# Designing a minibinder against SUMO

The binder covers a patch of the small ubiquitin-related modifier (SUMO) where the edge of a beta sheet runs beside a helix. Hydrophobic side chains line the groove between them, and charged ones, many of them lysines, surround it.

Target sequence: MSDQEAKPSTEDLGDKKEGEYIKLKVIGQDSSEIHFKVKMTTHLKKLKESYCQRQGVPMNSLRFLFEGQRIADNHTPKELGMEEEDVIEVYQEQTGGHSTI

Starting binder, 89 residues: SPLYPIKFRVESDSKRIAREFLNRFFDWIEKNAENEPDGIVLIALYKRGGKWYLDIIVEAISKEFLELVKRFVFYLARKLGVKARVIRQ

The binder's second strand pairs with the target's strand from E33 to K37, and its first helix lies across the neighbouring sheet. Every structure here is predicted, and every binding verdict is computed from those models rather than measured. Each mutant is made from the baseline, the best design so far, and compared with it.

What's the binding verdict on G to V at position 39? Prediction: favorable, with much stronger binding. In the binder's second strand, glycine only grazes target Y21, K37 and T42. Valine packs against the Y21 ring, although binder I40 loses contact with target V38 and L47. The new packing and valine's preference for strands may both help. This mutant becomes the baseline.

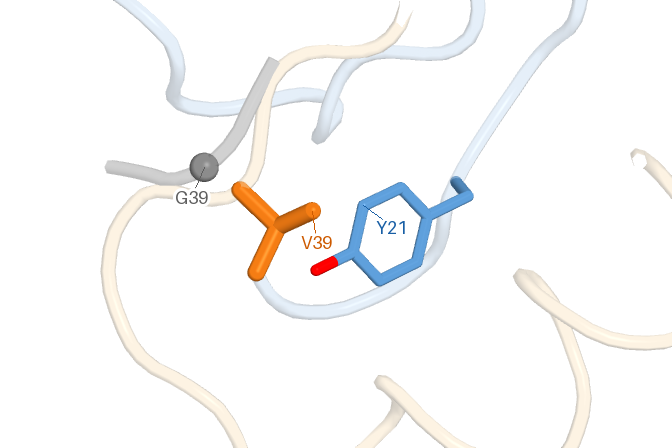
G to V at position 39 beside target Y21, with the old side chain gray, the new one orange and target residues blue. In every panel, a dashed line is a polar contact in that particular model; only those that persist from model to model count as bonds in the text.

Would V to Y at position 41 hurt the binder's grip? Prediction: yes, it would weaken binding sharply. This strand valine shares a backbone hydrogen bond with target K37 and packs against it. The tyrosine mutant cannot be placed reliably on the target, so crowding by the ring is only a guess.

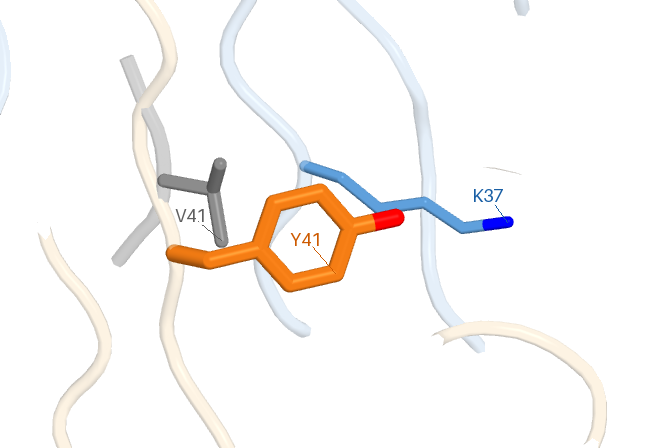
V to Y at position 41, with target K37.

With V to F at position 41 and L to F at position 42, is the binder stronger or weaker? Prediction: much weaker. Binder F41 keeps its hold on target K37 and reaches Y21. Binder L42 sits among target I34, F36, S50 and R54, and phenylalanine loses S50. Binder K15 also loses its salt bridge to target E33, and binder F26 its contact with target F36. The rings may be too bulky, but their effects cannot be separated.

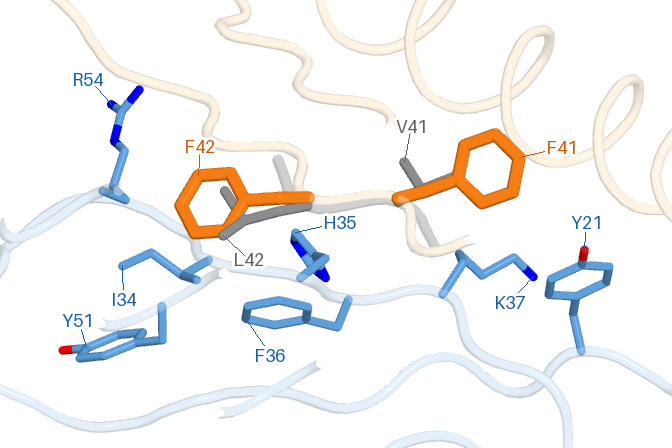
V to F at position 41 and L to F at position 42, with target Y21, I34, F36, K37 and R54.

With N to E at position 23 and A to G at position 33, would binding suffer? Prediction: no, it would improve. In the binder's helix, N23 only brushes target K23, and glutamate finds no lasting partner. In the following loop, glycine gives up alanine's packing against target Y21 but keeps the backbone hydrogen bond to it. Binder I29 and E30 now rest on that tyrosine, and binder E34 gains a backbone hydrogen bond to target K39. Losing the methyl group may let the helix settle closer, though neither substitution is tested alone. Both enter the baseline.

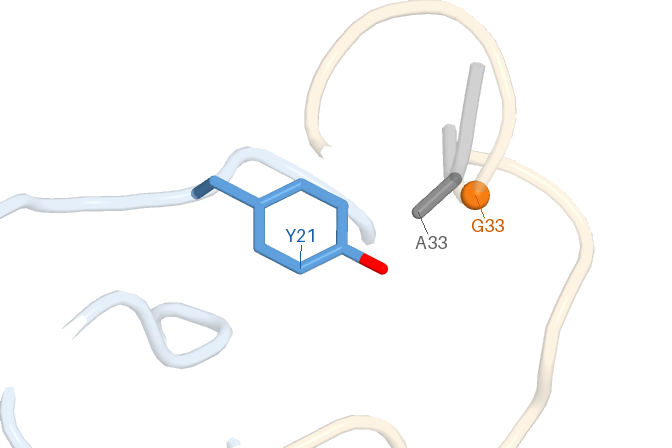
A to G at position 33, with target Y21.

What's the verdict on P to Q at position 37? Prediction: unfavorable, with weaker binding. Either residue in this binder loop merely skims target K39, and binder I40 gains contact with target V38, so the contacts do not explain the loss. Proline's rigidity may help shape the loop.

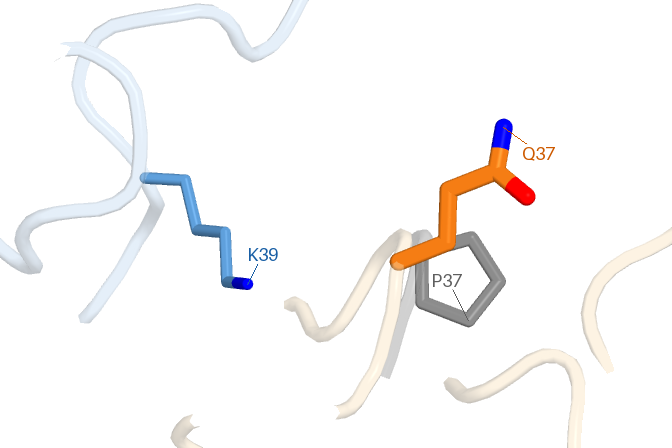
P to Q at position 37, with target K39.

Would L to M at position 22 and E to K at position 34 hurt the grip? Prediction: no, binding should hold steady. Methionine lies against target H35 as leucine does. Binder position 34 bonds to target K39 through the backbone, which may be why reversing its charge is tolerated. Binder D38 gains packing against target K46, but with no overall improvement the baseline stays.

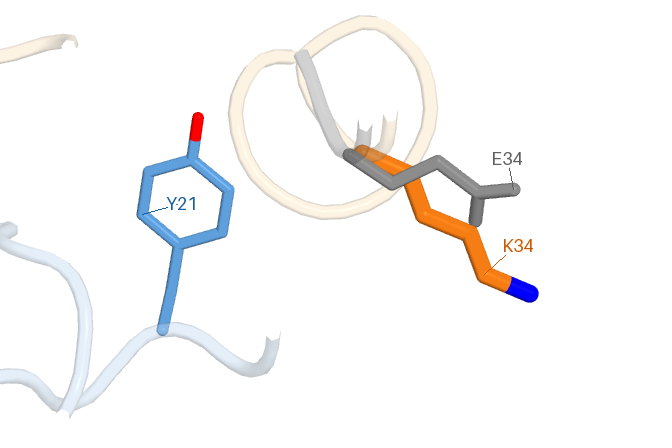
E to K at position 34, with target Y21.

Do F to Q at position 26 and G to Y at position 33 make a stronger or weaker binder? Prediction: far weaker. From the binder's helix, F26 spreads over target K23, H35, F36 and K37, whereas glutamine offers only a hydrogen bond to H35. The new tyrosine leans on target Y21 and K37, while binder I29 and E30 leave Y21. New backbone hydrogen bonds to that residue apparently cannot repay the lost packing.

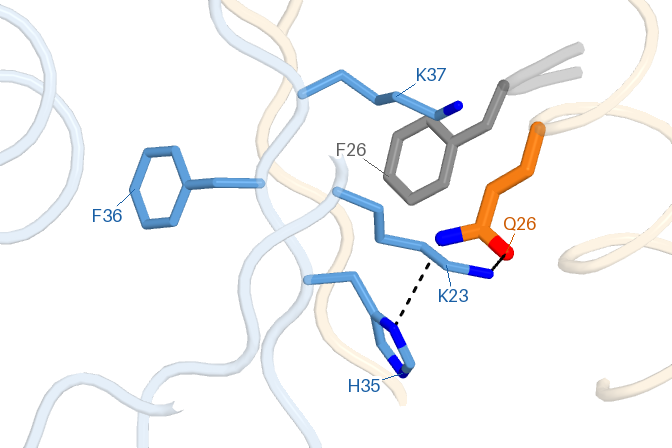
F to Q at position 26, with target K23, H35, F36 and K37.

With L to M at position 42 and E to Q at position 59, would binding suffer? Prediction: no, it would hold steady. Flexible, hydrophobic methionine touches the same groove residues as leucine. On the binder's third strand, glutamine preserves the hydrogen bond to target S50, which needs no charge. Neither substitution is kept.

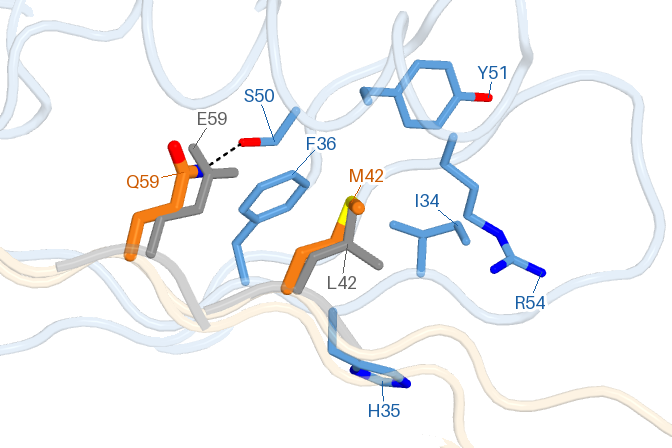
L to M at position 42 and E to Q at position 59, with target I34, F36, S50 and R54.

What's the verdict on L to M at position 22 alone? Prediction: indifferent, with no real change. Both side chains cover target H35, suggesting that either suits this helix position. Binder V41 loses its packing against target K37 at no evident cost, and the baseline stands.

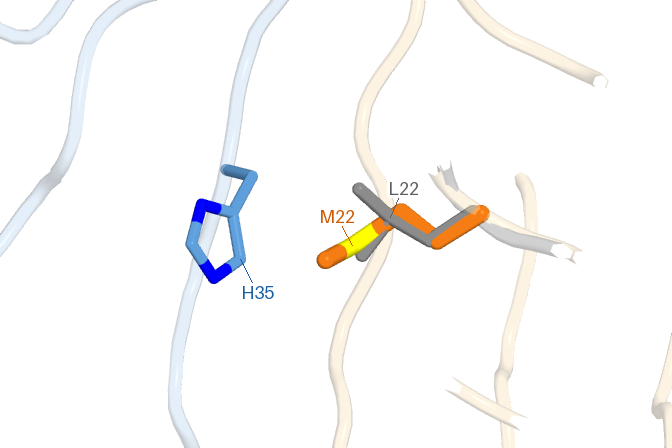
L to M at position 22, with target H35.

Would V to Y at position 41 hurt the grip of the current baseline? Prediction: yes, it would weaken binding greatly. This time the model shows tyrosine keeping valine's contacts with target K37 and reaching Y21. However, binder K15, F26 and E30 lose contact with target E33, F36 and Y21, respectively. As with phenylalanine, a ring here may push the binder's helix out of place.

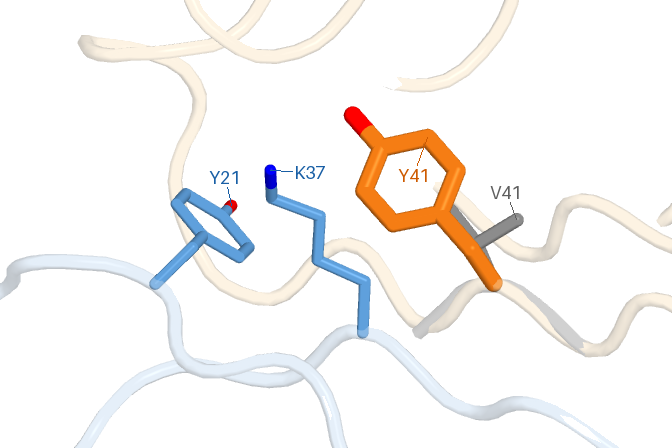
V to Y at position 41, with target Y21 and K37.

With F to I at position 26 and E to W at position 34, is the result stronger or weaker? Prediction: much weaker. Isoleucine still touches target K23 and K37 but misses H35 and F36. Tryptophan keeps the backbone bond to target K39 and adds packing against G19 and E20, while binder K15 loses its salt bridge. Gains at the rim seem a poor trade for central contacts.

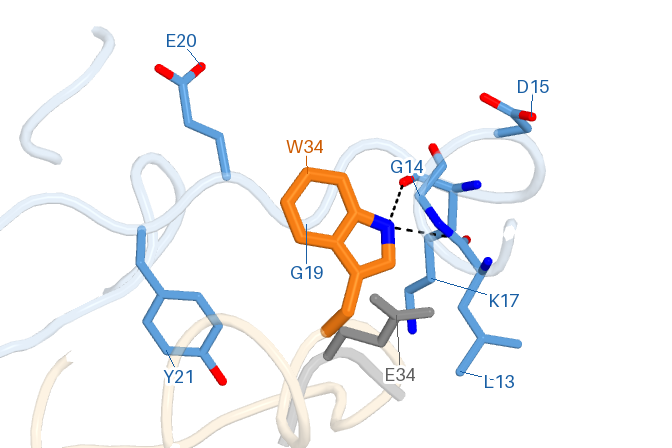
E to W at position 34, with target residues including G19, E20 and Y21.

With G to A at position 33 and V to L at position 39, would binding suffer? Prediction: yes, badly. Both new side chains touch target Y21, but binder position 33 loses its backbone hydrogen bond to that residue, and binder I29 and E30 lose their packing there. Extra bulk probably crowds the tyrosine's niche, though either substitution could be responsible.

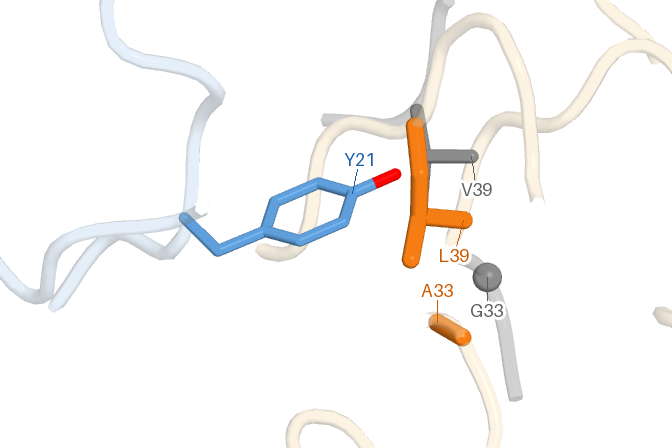
G to A at position 33 and V to L at position 39, with target Y21.

What's the verdict on V to E at position 41 and L to K at position 42? Prediction: unfavorable, with far weaker binding. No trustworthy arrangement of the complex emerges. Charges replace the hydrophobic side chains that meet target K37 and the groove, and lysine would plausibly be uncomfortable beside target F36 and positively charged R54.

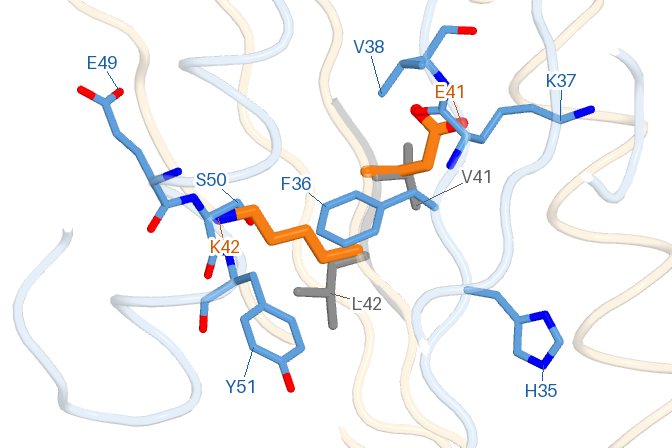
V to E at position 41 and L to K at position 42, laid onto the baseline's pose near target F36, K37 and S50.

Would F to Y at position 26 and G to A at position 33 hurt the grip? Prediction: yes, severely. The binder's placement becomes uncertain, leaving no new contacts to read. The added hydroxyl may fit poorly where phenylalanine meets the target's sheet, or alanine may crowd target Y21.

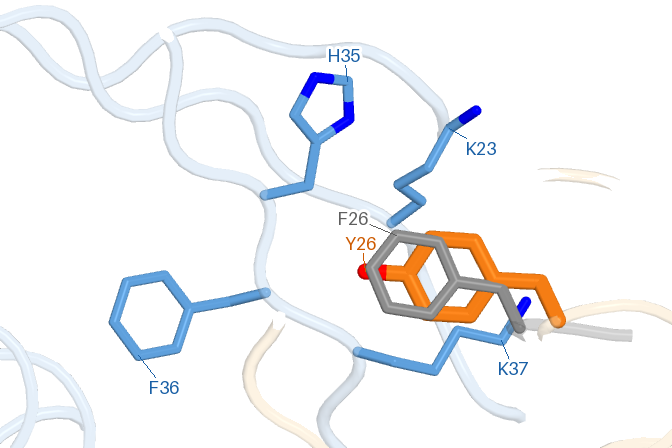
F to Y at position 26, with target K23, H35, F36 and K37.

Does I to V at position 40 give a stronger or weaker binder? Prediction: neither, comparable to before. Isoleucine contacts target F36, T42 and K46, while valine contacts F36 and V38. A branched hydrophobic residue reaching target F36 seems sufficient at this strand position. The baseline keeps isoleucine.

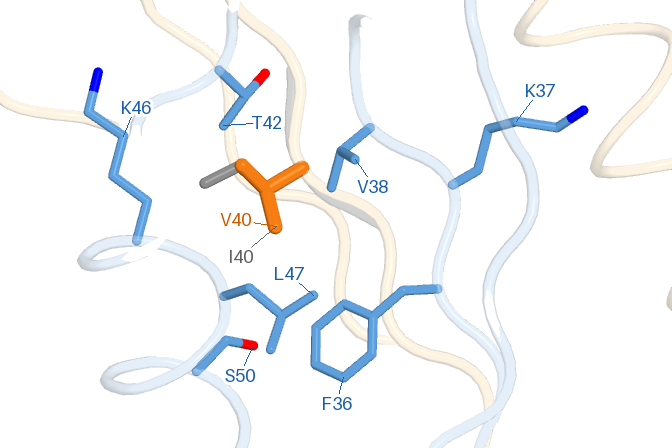
I to V at position 40, with target F36, V38, T42 and K46.

With D to Y at position 38 and L to H at position 42, would binding suffer? Prediction: yes, a great deal. Tyrosine cannot make the loop aspartate's salt bridge to target K46, and histidine brings a polar ring to the hydrophobic groove. Either could matter, but the model yields no dependable pose to check.

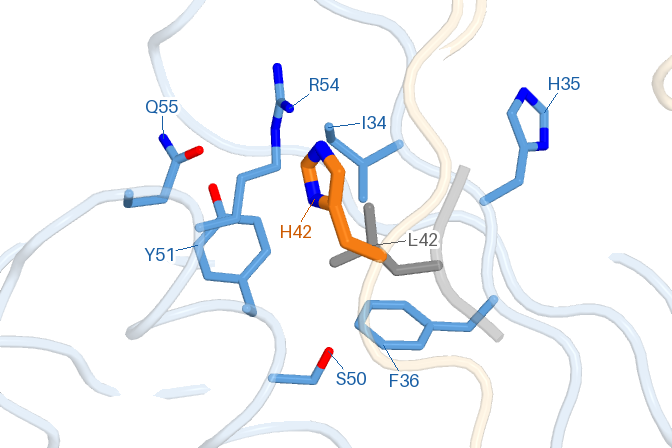
L to H at position 42, laid onto the baseline's pose near target I34, F36, S50 and R54.

What's the verdict on R to T at position 19 and F to V at position 26? Prediction: unfavorable, with much weaker binding. Threonine forfeits arginine's salt bridge to target E33, and valine retains only K37 among phenylalanine's target partners. Shortening both side chains likely loosens the binder's helix, despite gains elsewhere such as a salt bridge from binder E59 to target K46.

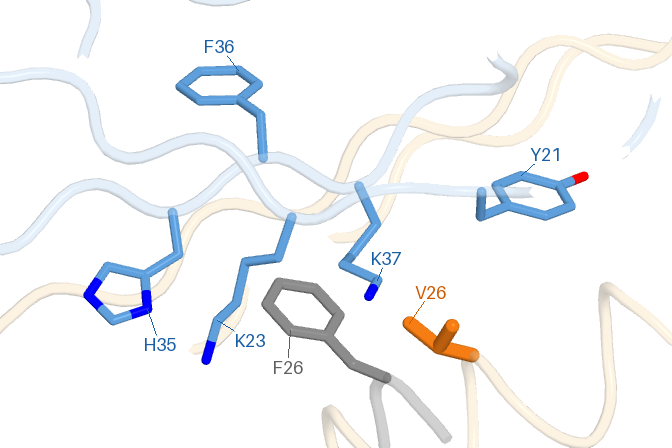
F to V at position 26, with target K23, H35, F36 and K37.

The best design, predicted to bind much more strongly than the start, carries N to E at position 23, A to G at position 33 and G to V at position 39.

Final sequence: SPLYPIKFRVESDSKRIAREFLERFFDWIEKNGENEPDVIVLIALYKRGGKWYLDIIVEAISKEFLELVKRFVFYLARKLGVKARVIRQ

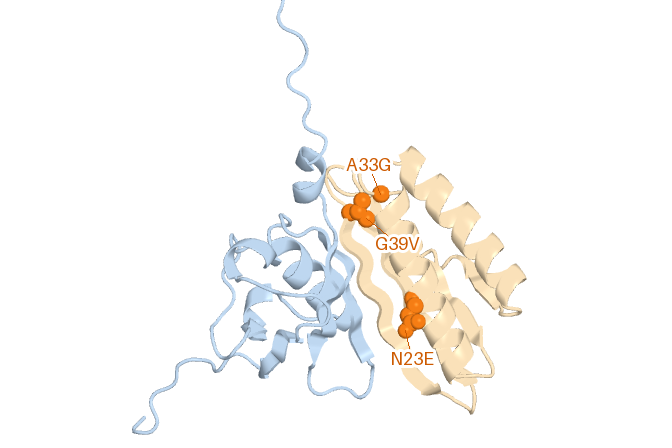
The final complex, with the target pale blue, the binder pale orange and side chains that differ from the start as orange spheres.

The predictions favor a binder that extends the target's sheet through the backbone of positions 41, 43 and 45. Along that strand they favor compact valine at 41, isoleucine or valine at 40, and leucine or methionine at 42 to fill the groove. Around target Y21, they favor binder V39 and probably G33, leaving room for binder I29 and E30.

On the binder's helix, they favor phenylalanine at 26 and leucine or methionine at 22, both against target H35. The best model also matches charges, pairing binder K15 and R19 with target E33, and binder E30, D38 and D55 with target K37, K46 and R54, respectively.

The predictions argue against tyrosine at binder position 41 and glutamine in place of P37. Replacing F26, enlarging position 33 or 39, and putting other rings or charges at 41 or 42 also look risky, though that evidence comes from paired substitutions.